# Substitutions in a minibinder against a DUF4258 protein

The target is a DUF4258 domain-containing protein from Alphaproteobacteria.

Target sequence: MAMPFSLHLPARPIILIGVMTEKPEQKPKVISFGRSARECAEVIRSLAKESRNVFFSEHACERMEERGIMDTEALGVLRLGHIEGEPRQGEEPGEIVVKMVFAKKRERAIGVVTVILKGREKLLVSTVEWEDER

Starting binder: MTEEQRKYYEKMVEVASGNVRLEILIALLEKLIEEGDREKVKRVVSLNLKGMDLEKFTPEQLEAIKKFVEAFA

Predicted structure:
């Protein structure tokens, strides 16, 4: 019986804050991936402080070129922006998709859709858009 | 894609092991290389290299990136 405690403890998945008013399936609270919108925005802002943590997909690069949006502007949105909408599951387990929006004084607002990659140490920008052209 | 471009892409893949940033770049390029779109490859590499901390790359990794980029010149 080596390590009986780690093996005998039931894995309490994401329902650790178990405030579930009902059955786990609504458990949701945890936004099943352990992240509230505020928490995701804070993760994004923190990671984006280091540009080496931010990658751009080909789609994002194409949109930035077409729309004349610079990488520094997209980084600014990630660093200073606010979440729009709710975080959602990305294409791979553990990925969270979030949209951030920001506008400098007297400038058009920019939206950046980014993925928090598995491991939560890198961001992949999936698209960039002017908010007044949606 | 030319044979030279493929050669240097494969070299990057070979030397990337353990370098998450280079591995992510390679994954971003995989489909573009198959499509052979030089300008898209150059754009993706250029934009994403600006965010990399190249001091953390080995000389072999840096040389592989350089040769790959030059093959698309």
């Amino acid at each position: 019986m080596a390590m009986p405690f780690s093996l005998h403890l039931p894995a309490r998945p994401i329902i650790l804050i178990g405030v579930m008013t009902e059955k786990p399936e609504q458990k949701p609270k945890v936004i099943s991936f352990g992240r509230s919108a505020r928490e995701c925005a804070e993760v994004i802002r923190s990671l984006a402080k280091e540009s080496r943590n931010v990658f751009f997909s080909e789609h994002a690069c194409e949109r930035m070129e077409e729309r004349g949006i610079m990488d520094t502007e997209a980084l600014g949105v990630l660093r200073l922006g606010h979440i729009e909408g709710e975080p959602r599951q990305g294409e791979e387990p553990g990925e969270i998709v979030v949209k951030m929006v920001f506008a400098k004084k007297r400038e058009r607002a920019i939206g950046v859709v980014t993925v928090i990659l598995k491991g939560r140490e890198k961001l992949l920008v999936s698209t960039v858009e002017w908010e007044d052209e949606r | 894609m030319t044979e030279e471009q493929r050669k240097y892409y494969e070299k990057m893949v070979e030397v990337a092991s353990g370098n998450v940033r280079l591995e992510i770049l390679i994954a971003l390029l995989e489909k573009l290389i198959e499509e052979g779109d030089r300008e898209k490859v150059k754009r993706v590499v250029s934009l994403n290299l600006k965010g990399m901390d190249l001091e953390k790359f080995t000389p072999e990794q840096l040389e592989a990136i350089k040769k790959f980029v030059e093959a698309f010149a």

Every structure and binding effect described here is a computational prediction, not a measurement.

## K40E + D53S

The predicted affinity of K40E + D53S sinks below that of the incumbent, the best design so far, which here is the starting binder. Binder K40, on helix 3, forms a salt bridge with target E58, and loop residue D53 rests against target R52. The candidate has no reliable pose. Glutamate may repel E58, but the two substitutions cannot be judged separately.

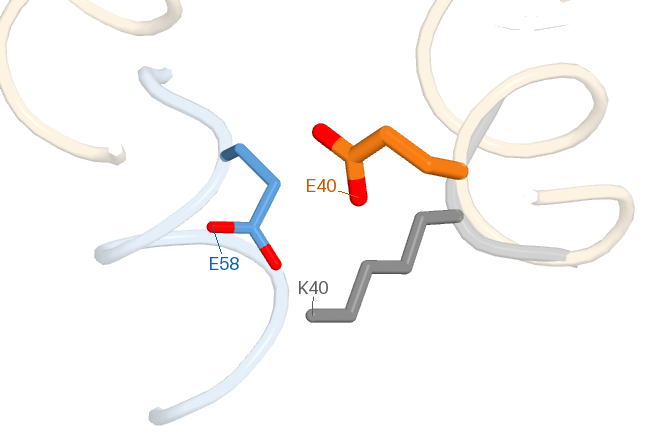
K40E near target E58, overlaid on the incumbent's pose, with the old side chain gray, the new one orange and the target blue. Here and below, any dashes link polar atoms that lie close in one sampled model; some don't hold up in repeat predictions, and the text doesn't count them.

## L47E + G51Y

By the model's reckoning, L47E + G51Y is a weaker binder than the incumbent. On binder helix 3, L47 lies against target F56, C61, M64 and D71, while G51 makes a backbone hydrogen bond with target R52. No dependable pose emerges. A carboxylate may suit that largely nonpolar patch poorly, and tyrosine may crowd the backbone contact.

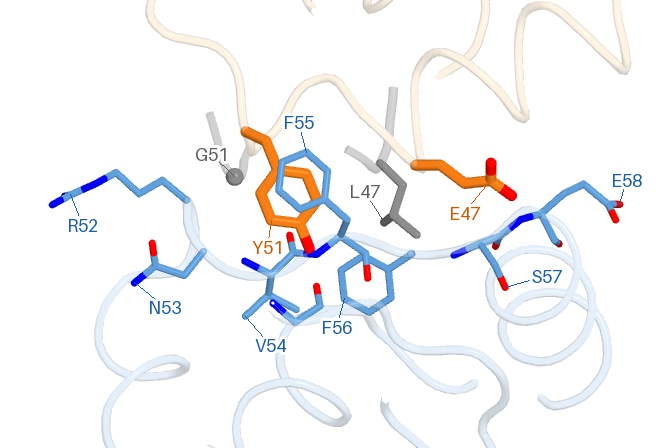
L47E + G51Y overlaid on the incumbent's pose, beside target residues R52 through E58.

## I24Q

Introduced into the binder, I24Q compromises predicted affinity. I24, on helix 2, packs against target F55 and K122, and with glutamine the complex cannot be placed confidently. The aromatic ring and the lysine's hydrocarbon stem probably prefer a nonpolar neighbor.

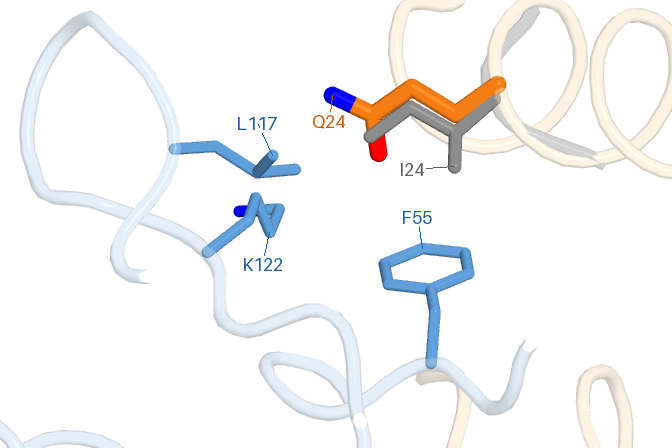
I24Q overlaid on the incumbent's pose, with target F55, L117 and K122.

## E23Q + L47V

Carrying E23Q + L47V, the binder is expected to attach far more firmly, and this candidate becomes the incumbent. Position 23, on helix 2, makes no persistent target contact with either side chain. V47 keeps target F56 and C61 but no longer reaches M64 or D71. The pose shifts, and binder R21 moves away from the like charge of target K122. That relief may help, as may removing an acid, but neither substitution can take the credit alone.

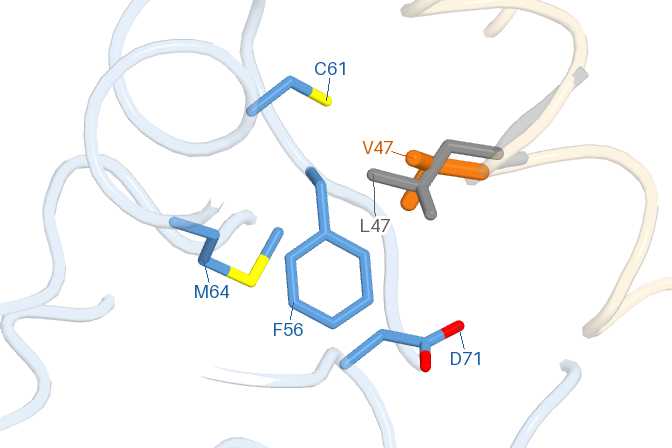
L47V with target F56, C61, M64 and D71, the old binder overlaid on the new pose.

## V44A

Versus the incumbent, V44A is predicted to be much the weaker binder. V44, on helix 3, packs against target E58, and alanine leaves no trustworthy pose. The missing methyl groups probably supply a close fit on which the helix depends.

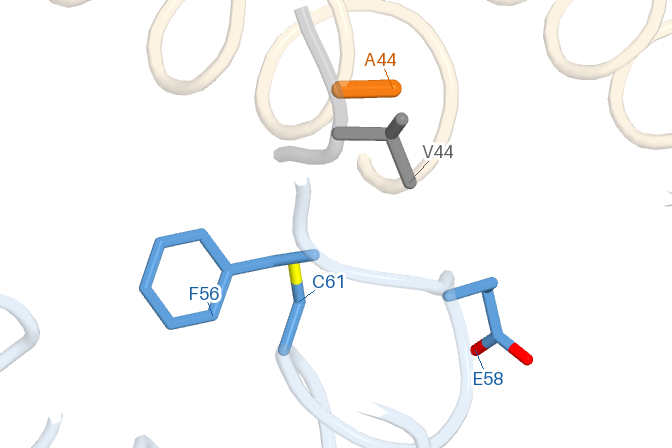
V44A overlaid on the incumbent's pose, with target F56, E58 and C61.

## R43M + M52L

The prediction for R43M + M52L is that binding goes down. On binder helix 3, R43 touches target C61 and forms a salt bridge with E65. Methionine touches C61 and E62 but cannot pair charges. In the binder's loop, L52 contacts target F55 just as M52 does. Binder K40 trades packing on target E58 for a salt bridge with E62, and binder N48 loses target F55. The broken E65 bridge is a plausible cost, though it is not isolated.

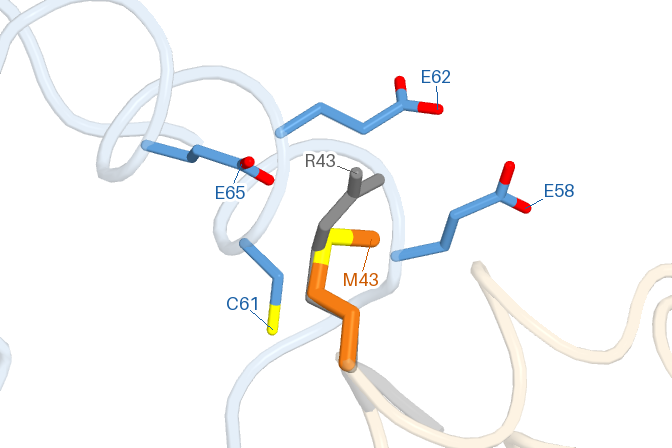
R43M with target E58, C61, E62 and E65.

## I24V + V44F

The modelled affinity of I24V + V44F falls far below the incumbent's. The shorter V24 retains target F55 but loses K122, while F44 only grazes the target around E58. In the shifted pose, binder R21 gains hydrogen bonds to the target backbone at R52 and V54, but binder G51 loses its own to R52 and binder N48 leaves F55. The phenyl ring may be too bulky to let helix 3 settle.

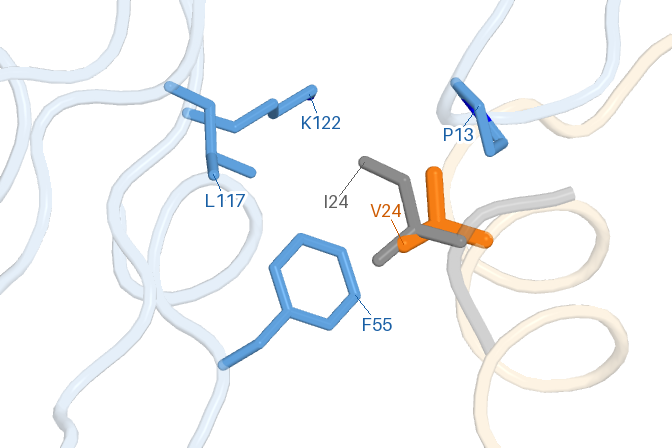
I24V with target P13, F55, L117 and K122.

## V44I

The model reckons V44I a far weaker binder than the incumbent. Isoleucine keeps target E58 and adds C61, yet the pose moves and binder N48 stops packing against target F56. Since alanine also fares badly, position 44 appears to need a particular size: even one extra carbon may displace its neighbors.

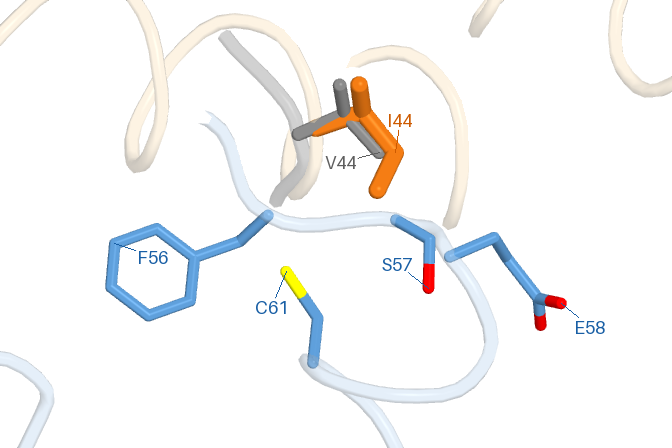
V44I with target F56, S57, E58 and C61.

## E34Y

With E34Y, predicted affinity is roughly conserved, and the incumbent stays. E34, on binder helix 2, only brushes target F5, whereas tyrosine rests on target P4. The pose shifts and binder V20 reaches target K122. These peripheral contacts seem to add little.

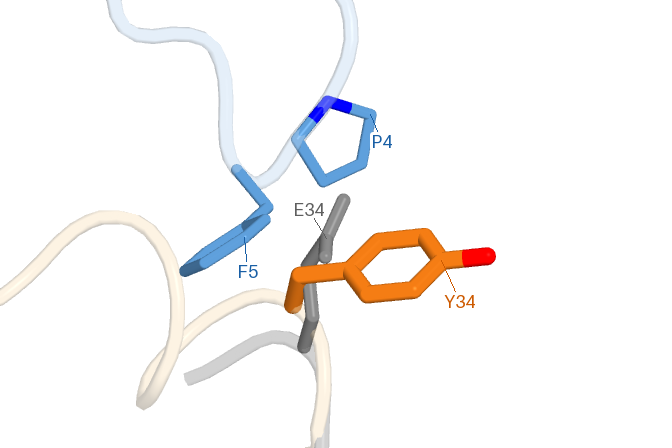
E34Y with target P4 and F5.

## R21E + V47L

Carrying R21E + V47L, the binder is predicted to hold more firmly, making this the new incumbent. On helix 2, R21 sits close to target R52, another positive charge. Glutamate removes that pairing and keeps the contact with target F55. The restored L47 again reaches target M64 and D71 as well as F56 and C61. As the pose adjusts, binder V20 meets target K122 and binder D53 meets target R52. Less repulsion and fuller packing could both contribute. This result also cautions against crediting valine for the earlier gain.

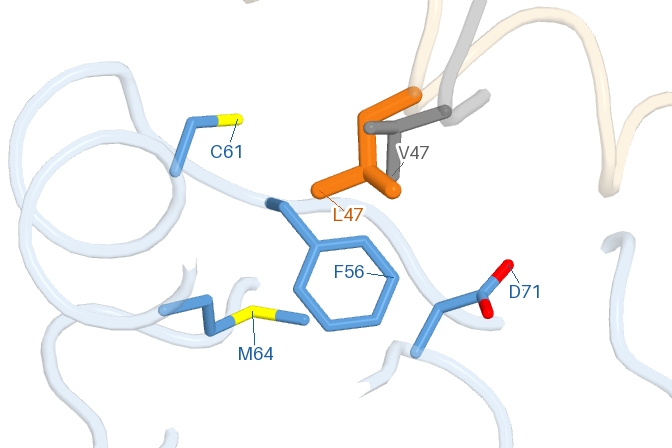
V47L with target F56, C61, M64 and D71.

## I24L + V44S

Against the incumbent, I24L + V44S is probably a far weaker binder. L24 keeps target F55 and K122 and adds L117, but S44 gives up target E58 and scarcely touches F56 and C61. Binder E21 gains a salt bridge with target K122, while binder N48 loses its packing on target F56. Given the alanine result, the small serine is the likelier cause.

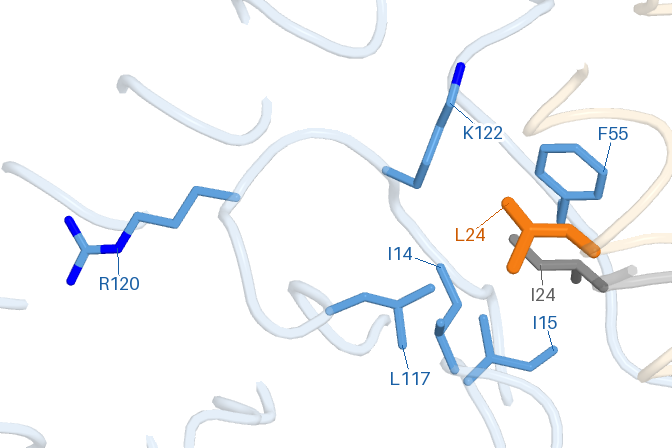
I24L with nearby target residues including F55, L117 and K122.

## V44Y + K56W

For V44Y + K56W, predicted binding is sharply down. Tryptophan removes a like-charge pairing between binder loop residue K56 and target R52, while tyrosine puts a large ring where V44 meets target E58. No credible pose results. The apparent size limit at position 44 could mask any benefit at position 56.

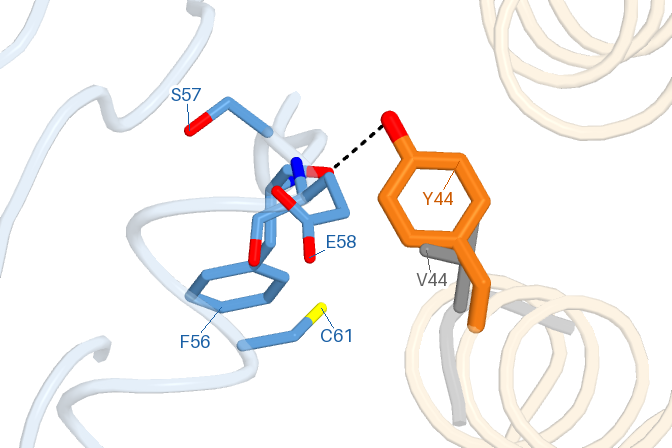
V44Y with target F56, S57, E58 and C61.

## L28M + R43Y

The computed affinity of L28M + R43Y drops far below the incumbent's. On binder helix 2, L28 packs against target F55 and L124, and methionine exchanges L124 for L16. Y43 touches target C61 and E65 but forfeits arginine's salt bridges with E58 and E65. The pose shifts and binder N48 leaves target F55, and new salt bridges from binder E21 and K40 do not compensate. As with R43M, losing a positive charge beside these acids may be costly.

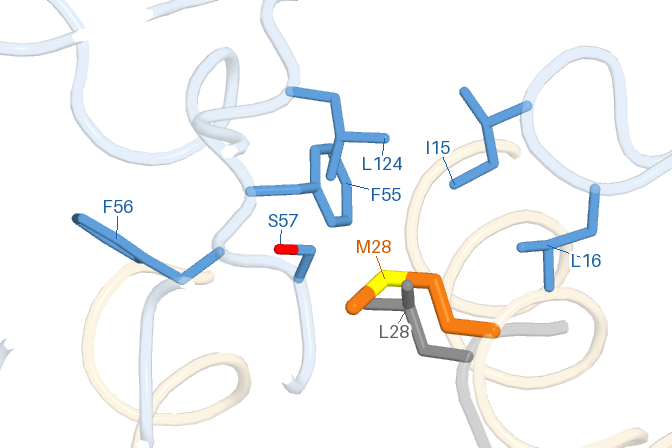
L28M with nearby target residues including L16, F55 and L124.

## V20I + K40Y

In the model, V20I + K40Y binds much more weakly than the incumbent. Binder V20, on helix 2, contacts target K122, and binder K40 lies against target E58. The candidate's pose is unresolved. Added bulk at either site could be responsible, as could removing lysine from an acidic neighborhood.

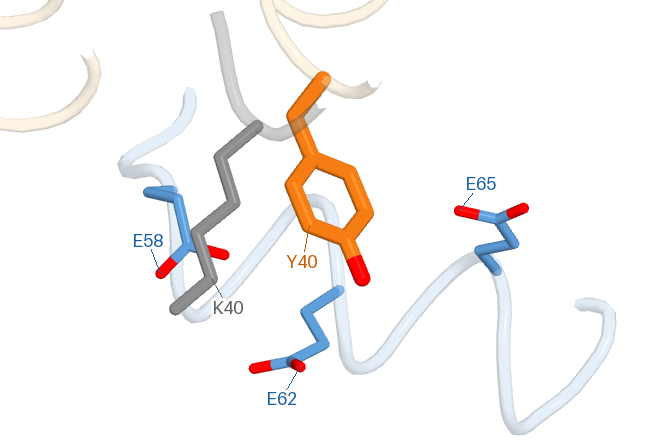
K40Y overlaid on the incumbent's pose, with target E58, E62 and E65.

## Q61E

Introducing Q61E improves predicted affinity, and the candidate becomes the incumbent. Binder position 61, on helix 4, has no lasting target contact before or after. The pose shifts, binder E21 forms a salt bridge with target K122, and binder D53 leaves target R52. The effect is presumably indirect. The contacts do not fully explain it, since the same bridge appears in much poorer candidates.

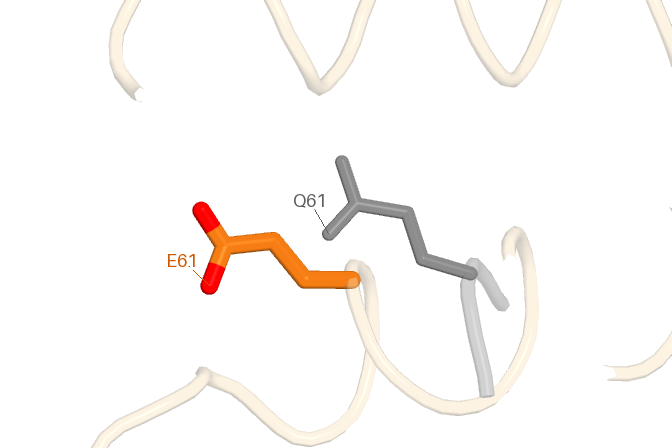
Q61E, with no target residue close enough to be drawn.

## E21Q + N48V

With E21Q + N48V, the binder is expected to attach far less firmly. Glutamine cannot preserve the salt bridge from binder E21 to target K122. N48, on helix 3, packs against target F55 and F56 and hydrogen-bonds to the F56 backbone, a bond that valine's side chain cannot make. The model finds no convincing pose, and either loss could contribute.

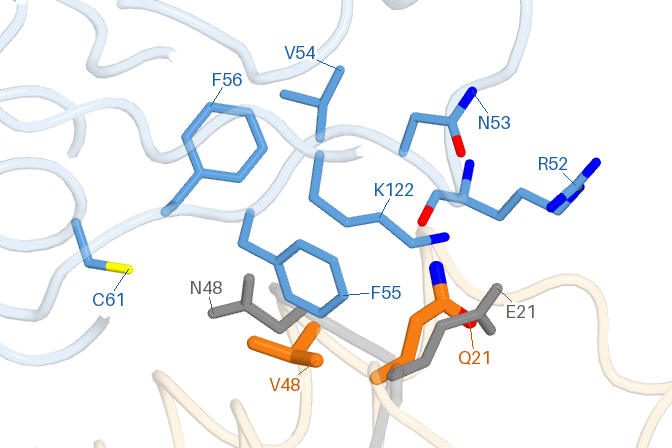
E21Q + N48V overlaid on the incumbent's pose, with target residues including F55, F56 and K122.

## What the target wants from a binder

The best design carries R21E + E23Q + Q61E, with leucine restored at position 47. It has a confidently modelled interface and is predicted to bind far better than the starting binder.

Final binder: MTEEQRKYYEKMVEVASGNVELQILIALLEKLIEEGDREKVKRVVSLNLKGMDLEKFTPEELEAIKKFVEAFA

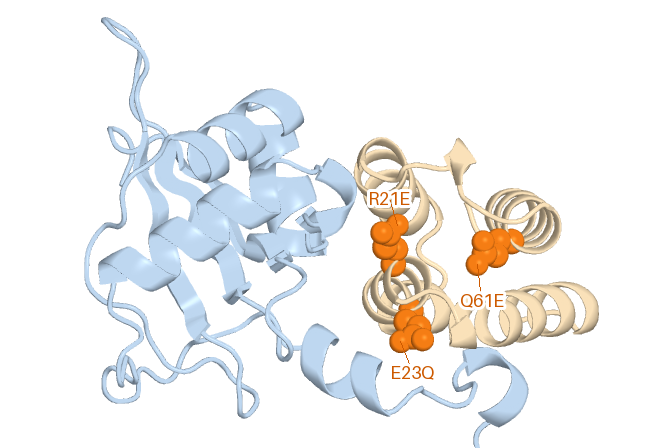
The final complex, with the target pale blue, the binder pale orange and side chains that differ from the start as orange spheres.

The predictions favor nonpolar side chains around the target strand bearing F55 and F56. Binder I24, L28 and M52 cover F55, while L47 spans F56, C61 and M64, although valine is also accommodated there. Binder N48 and G51 add hydrogen bonds to the target backbone. Binder position 44 is the most clearly constrained: valine fits against target E58, and every smaller or larger replacement tried belongs to a much poorer candidate.

Around this core, the predictions favor complementary charge, though the evidence comes from paired substitutions or from contacts alone. Binder E21 faces target K122, while binder K40, R43 and K50 face target E58, E65 and D71, respectively. Neutral Q23 and acidic E61 are worth keeping despite making no steady contact.

The changes to avoid are resizing binder V44, making I24 polar and, less certainly, removing the N48 amide or the positive charges on helix 3. An added contact is no guarantee of better predicted binding, especially when it displaces the packing around target F55 and F56.